Substitution trials on a minibinder for a Skp1-related protein

Target, the Skp1-related protein from Strongyloidea: MDAESNPTKASAEKRNSEKTYRVQTKDNEICEVPASVLGMSKLITTMLEDLNLQDDDTPIPIPNVNANVFKKVVLWCEKHMYVDDESNLPYILEQWDDEFFNIDHPMLFEIITAANYLDIPTLLDDGCKRVAQKMRGKTPEEIRKMFNIVNDFTPEEEEEIRRENAWCEE

Starting binder: LEELRRRFKGLFGTALSGLEILQRRGNVAAIRTFMLIFKEAAEWNAEELRLIGIEPEEIPFPEEFDPNKIGEMIRDFREFYERLVQ

Structure prediction before any mutation:
């Protein structure tokens, strides 16, 4: 390699430590992701350890996550893989996190589900906190509807939950 | 104060009913996610829980999720909920 004009100076930052991997998503897209970012996923780290003698050209399969969700997970990981509690970085991350999680409930749950599958504890924790915040002040009926949609409960299952908890809806 | 109790009892009941359905489905991943969300909800609402007499650590969340102990976990939540709503 050699950066042509190197106008961004990115080549200096992308030396031997910035190996990339190919990840194949549920919808069969290939995403190239730096090793440092993938290191936040215990699932992927374990898969790489099991395949350490295989070539880099073999895509890492993540059959439970679509590309649109995975790209948001990667974006979050890129922002959070370095933490310095002696700087203003936590304040900047808080503002960034607010914007990142300013998404509809289905996408938020897909990110949480992906974080659970990929075993990214910090993203899973932050996502669950955001769901918990959205539950604050909600009526039991509102909370039930949120979880029915997320879990795709059948009408019979929805009625079971409603009936068992009908006293809370008064 | 009674409204606050009603809201939290409704939250715990809804969570438990959902977990029992997911258990019948065998959906381990969803059960883990529900458990984590409700654990975070309890932490987030710790002051309000204390107002109705519940310390967050009284809620029988497991120290770590064990797929082989889901039945035990849900049974513990059922027992906690039944004491709560008496």
């Amino acid at each position: 390699m050699d950066a042509e004009s190197n106008p961004t100076k990115a080549s200096a930052e992308k030396r031997n430590s910035e190996k990339t991997y190919r990840v194949q998503t549920k919808d069969n897209e290939i995403c190239e992701v730096p090793a440092s970012v993938l290191g936040m996923s215990k699932l992927i780290t374990t898969m790489l350890e099991d395949l350490n003698l295989q070539d880099d050209d073999t895509p890492i399969p993540i059959p439970n996550v679509n590309a649109n969700v995975f790209k948001k997970v990667v974006l979050w990981c890129e922002k959070h893989m370095y933490v310095d509690d002696e700087s203003n970085l936590p304040y900047i991350l808080e503002q960034w996190d607010d914007e990142f999680f300013n998404i509809d409930h289905p996408m938020l749950f897909e990110i949480i589900t992906a974080a659970n599958y990929l075993d990214i504890p910090t993203l899973l924790d932050d996502g669950c906190k955001r769901v918990a915040q959205k539950m604050r002040g909600k009526t039991p009926e509102e909370i039930r509807k949120m979880f029915n949609i997320v879990n795709d409960f059948t009408p019979e299952e929805e009625e079971e939950i409603r009936r068992e908890n009908a006293w809370c809806e008064e | 104060l009674e409204e606050l109790r009603r809201r939290f009892k409704g939250l715990f009941g809804t969570a438990l009913s959902g977990l029992e359905i997911l258990q019948r489905r065998g959906n381990v991943a969803a059960i883990r996610t529900f458990m984590l969300i409700f654990k975070e909800a309890a932490e987030w609402n710790a002051e309000e829980l204390r107002l109705i007499g519940i310390e967050p650590e009284e809620i029988p969340f497991p120290e770590e999720f064990d797929p082989n102990k889901i039945g035990e976990m849900i049974r513990d939540f059922r027992e906690f909920y039944e004491r709560l709503v008496q």

The binder's first helix lies against target Arg144, Phe153 and an acidic stretch around Ile161. Its second helix covers a largely hydrophobic surface that includes target Ile112, Cys128, Met135 and Phe147. The binder has 86 residues, so every residue numbered above 100 here is the target's. All structures and binding outcomes are computed, not measured.

1. Gly18→Ile is predicted to make the binder more potent than the starting design. Glycine, in helix 1, only grazes target Phe153 and Ile161, whereas isoleucine packs against both and reaches Phe147. Filling this hydrophobic gap probably outweighs the hydrogen bonds that binder Ser17 loses. The variant becomes the working design.

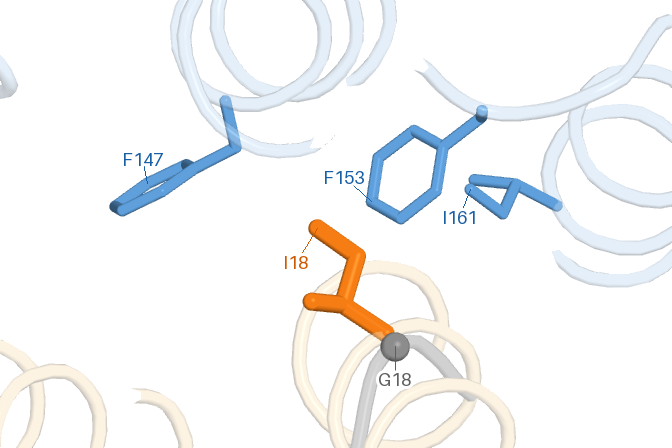
Gly18→Ile beside target Phe147, Phe153 and Ile161, with the old residue gray, the new one orange and target residues blue. Here and below, any dashes link polar atoms that lie close in one sampled model; the text follows the consensus of the predictions, so the two can differ.

2. With Leu11→Asp + Ile21→Tyr, the binder is expected to rank far below the working design. In helix 1, position 11 loses target Pro140, while position 21 leaves Phe153, Glu157, Glu160 and Ile161 for Arg144 and Ile149 as the binder shifts. Tyrosine may be too large for the original site, but its effect cannot be separated from that of the new charge. Neither is kept.

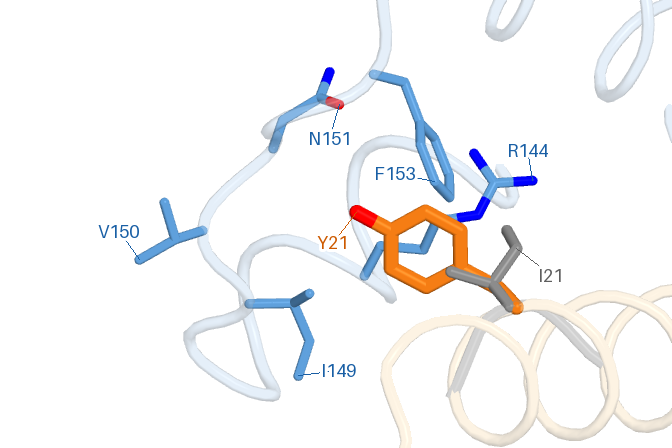
Ile21→Tyr near target Arg144, Ile149 and Phe153, with the old binder laid onto the new pose.

3. Trp44→Leu improves predicted affinity and is carried forward. Tryptophan, in helix 2, rests on target Gln133 and Arg136; leucine keeps Gln133 and exchanges Arg136 for Ala132. The smaller side chain may sit more comfortably against this target helix. Binder Ser17 also regains its hydrogen bonds.

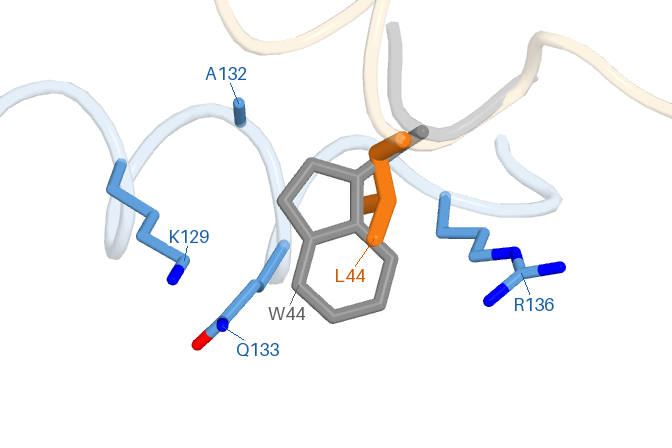
Trp44→Leu beside target Ala132, Gln133 and Arg136.

4. The computed effect of Leu36→Val, judged against the working design, is neutral. The shorter helix 2 side chain holds target Cys128 but lets go of Leu124, suggesting that the latter contact contributes little. Leu36 stays.

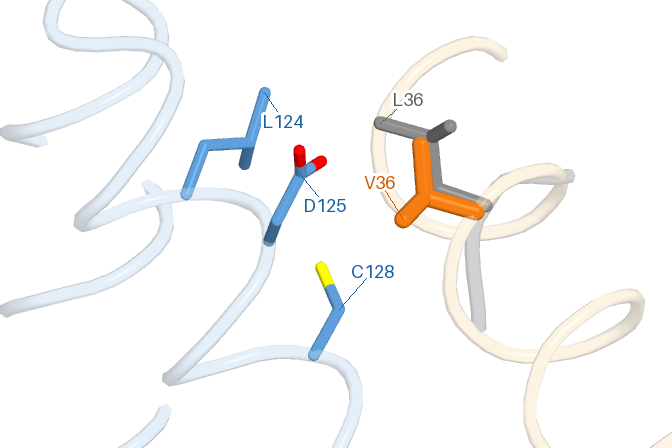
Leu36→Val with target Leu124, Asp125 and Cys128.

5. Thr14→Leu is modelled to bind more tightly than the working design. Threonine, in helix 1, touches target Arg144 and makes a backbone hydrogen bond to Asn165. Leucine spans Pro140, Ile143 and Arg144, plausibly burying more nonpolar surface. Binder Phe38 and Ala41 also gain packing on target Phe147 and Met135, respectively. Leu14 is adopted.

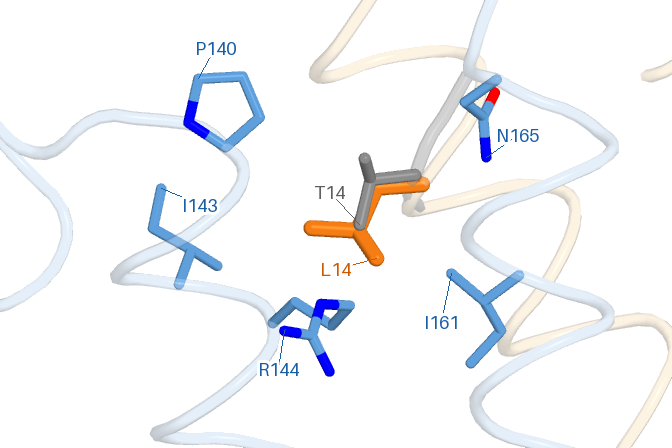
Thr14→Leu among target Pro140, Ile143, Arg144 and Asn165.

6. With Arg7→Lys, the binder is predicted to rank alongside the working design. Arginine, in helix 1, hydrogen-bonds to the backbone of target Lys138, while lysine merely brushes Pro140. That bond seems dispensable, at least while the positive charge remains. Arg7 is retained.

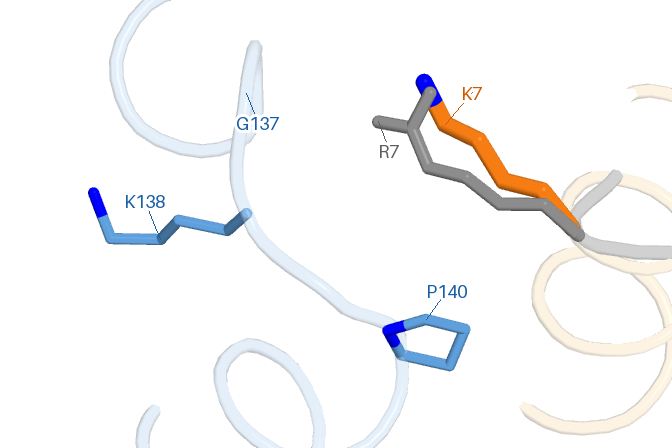
Arg7→Lys near target Gly137, Lys138 and Pro140.

7. Ile37→Phe greatly weakens predicted affinity. Isoleucine, in helix 2, sits against target Phe109, Cys128 and Val131; the ring keeps these and adds Ile112 and Phe147. However, binder Phe34, Phe38 and Ala41 lose their respective contacts with target Asn151, Phe147 and Met135. The extra bulk may keep its neighbors from seating, so a residue can touch more while the design fares worse. Ile37 stays.

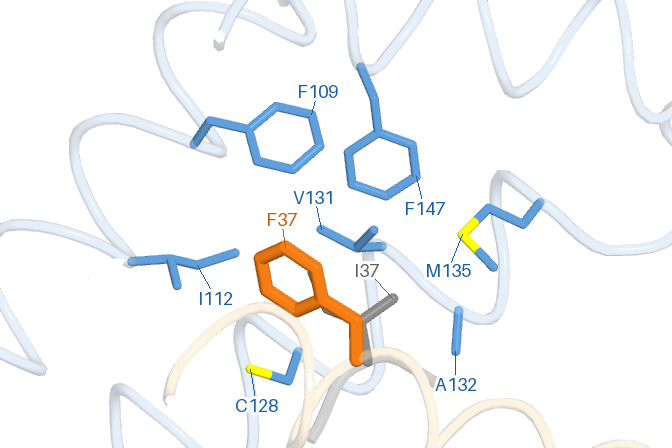
Ile37→Phe among target Phe109, Ile112, Cys128, Val131 and Phe147.

8. The modelled effect of Arg6→Glu + Arg7→Glu is a large reduction in binding. In helix 1, Arg6 lies against target Cys168 and Glu169 and hydrogen-bonds to the Glu170 backbone, while Arg7 bonds to the Lys138 backbone. Both glutamates make only glancing contact, and the same helix 2 packing is lost as in trial 7. Repulsion from the target's acidic tail is plausible, though neither charge reversal is tested alone. Both are discarded.

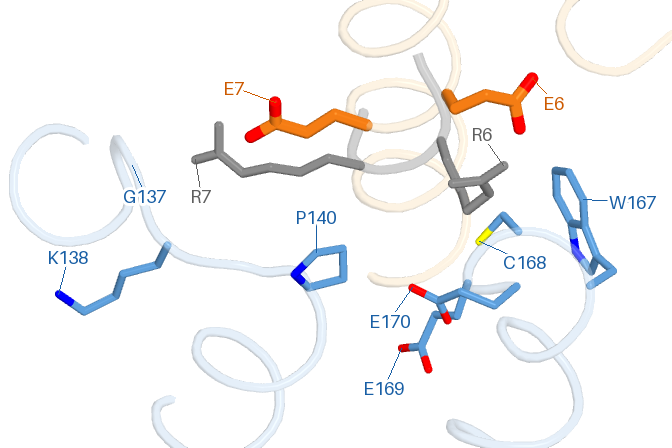
Arg6→Glu + Arg7→Glu near target Lys138, Trp167, Cys168, Glu169 and Glu170.

9. Thr33→Ile + Phe34→Met is expected to make the binder more potent than the working design. In helix 2, position 33 extends its packing from target Ile112 to Thr113 and Asn116 as well. Position 34 keeps Phe147 but gives up Phe109 and Asn151. Broader nonpolar coverage at 33 or flexibility at 34 could be responsible, and the pair is carried forward together.

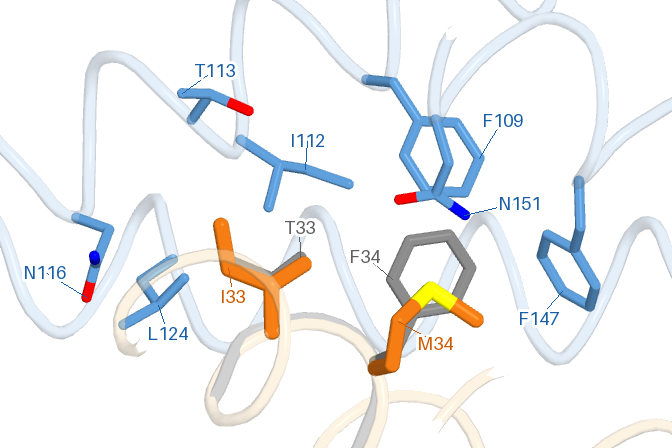
Thr33→Ile + Phe34→Met with target Phe109, Ile112, Thr113, Asn116 and Phe147.

10. With Ser17→Tyr, the binder's computed rank is about level with the working design. Serine, in helix 1, touches target Ile161 and hydrogen-bonds to Glu164 and Asn165. Tyrosine instead leans on the latter two, apparently an even exchange of polar bonds for packing. Ser17 remains.

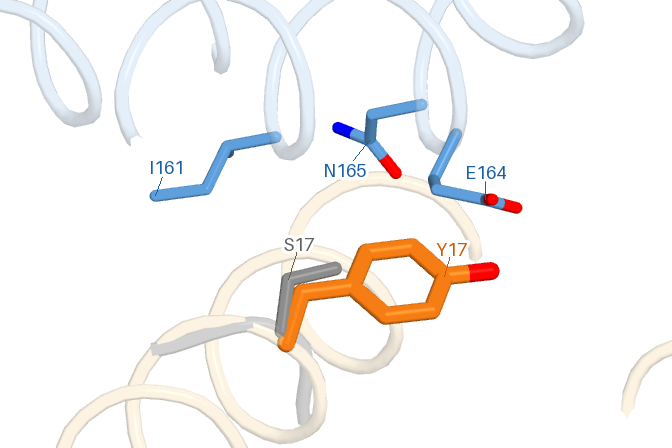
Ser17→Tyr beside target Ile161, Glu164 and Asn165.

11. Arg6→Tyr leaves predicted affinity essentially as is. Arginine's hydrogen bond, now to the backbone of target Trp167, gives way to packing against that residue. Position 6 therefore seems not to require a positive charge. The substitution is not kept.

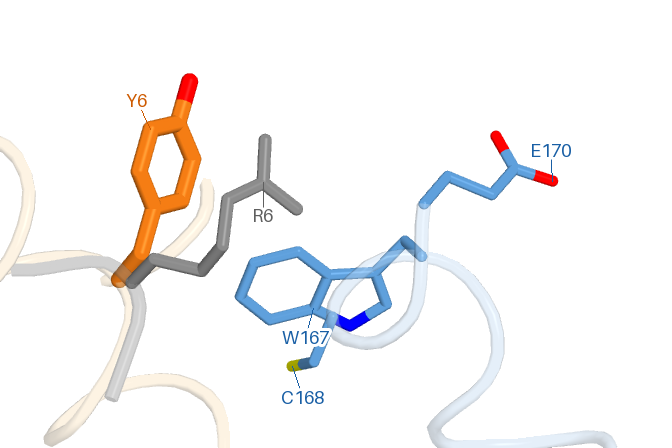
Arg6→Tyr near target Trp167, Cys168 and Glu170.

12. The predicted effect of Ile18→Val + Ile21→Val on binding is neutral. Position 18 still meets target Phe147 and Phe153, and position 21 keeps Phe153, Glu157 and Ile161, losing only Glu160. Smaller branched side chains appear sufficient for this patch. Both isoleucines stay.

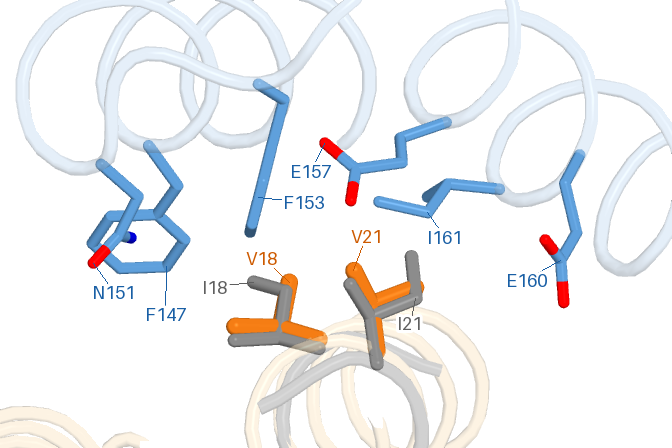
Ile18→Val + Ile21→Val with target Phe147, Phe153, Glu157, Glu160 and Ile161.

13. Glu48→Asp is modelled to leave the binder about as potent as the working design. Neither side chain at this helix 2 position contacts the target consistently, which probably explains the tolerance. Glu48 is retained.

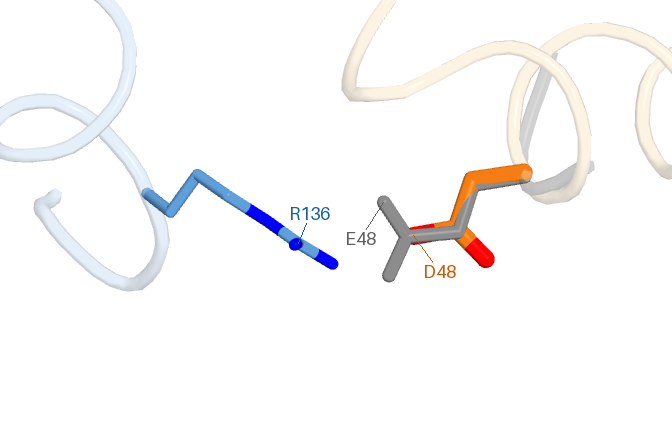
Glu48→Asp with target Arg136.

14. With Leu11→Gly + Gly13→Ser, the binder is expected to rank alongside the working design. In helix 1, position 11 loses target Pro140, while position 13 turns a faint contact with Asn165 into a hydrogen bond. The effects may cancel, or both may be small. Neither is adopted.

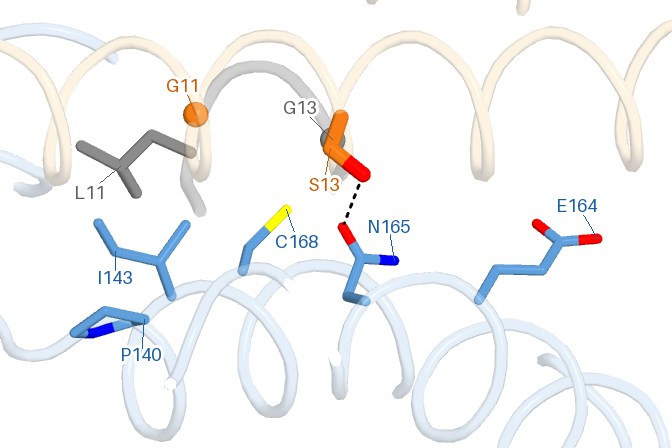
Leu11→Gly + Gly13→Ser near target Pro140, Ile143 and Asn165.

15. Leu11→Ser + Met34→Val leaves computed affinity about unchanged. Serine only skims target Pro140, where leucine packs, and valine preserves methionine's contact with Phe147. Together with trial 14, this suggests that losing Leu11's packing does not by itself explain trial 2. The working design stands.

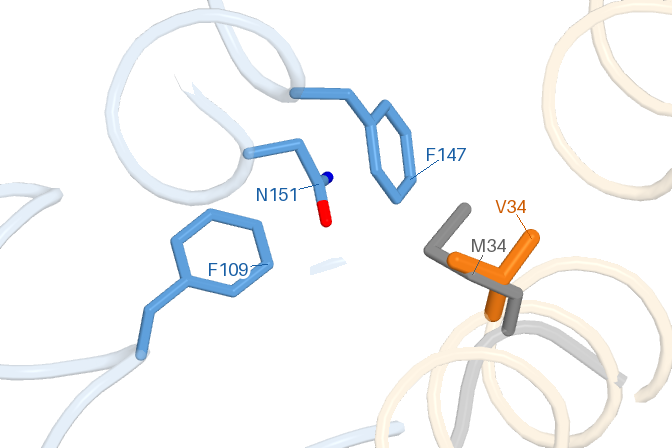
Met34→Val beside target Phe109, Phe147 and Asn151.

16. The modelled effect of Arg32→Lys + Asn45→Tyr, judged against the working design, is neutral. In helix 2, lysine preserves arginine's hydrogen bond to target Asn116 and also packs against it. Position 45 goes from grazing Arg136 to no lasting contact, so there is probably little to lose there. Neither is kept.

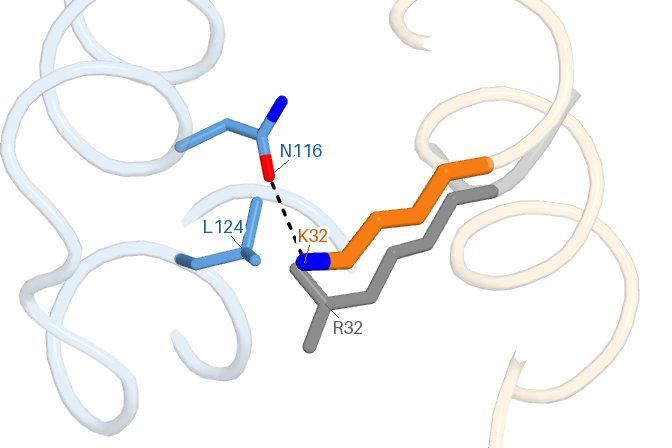
Arg32→Lys with target Asn116 and Leu124.

The best design is that of trial 9, carrying Gly18→Ile + Trp44→Leu + Thr14→Leu + Thr33→Ile + Phe34→Met. It is predicted to bind far better than the start, and its interface is modelled with confidence.

Final binder: LEELRRRFKGLFGLALSILEILQRRGNVAAIRIMMLIFKEAAELNAEELRLIGIEPEEIPFPEEFDPNKIGEMIRDFREFYERLVQ

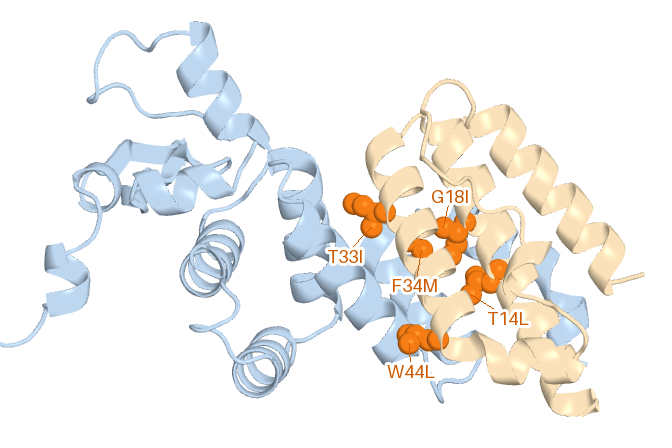
The whole final complex, with the target pale blue, the binder pale orange and side chains that differ from the start as orange spheres.

The predictions favor medium-sized aliphatic side chains on both contacting helices. On helix 1, that means leucine at 14 against target Ile143 and Arg144, and isoleucine or valine at 18 and 21 around Phe153. On helix 2, it means isoleucine at 37 against target Phe109, Cys128 and Val131, leucine at 44 against Ala132 and Gln133, and Ile33 paired with Met34. Binder Arg24 and Arg25 form salt bridges with target Glu160 and Glu157, though no trial tests them.

Binder positions 17, 36 and 48 tolerate the substitutions tried, and position 11 accepts small neutral residues in the pairs tested. The predictions disfavor phenylalanine at 37, glutamates at both 6 and 7 near the target's acidic tail, and the combination of Asp11 with Tyr21.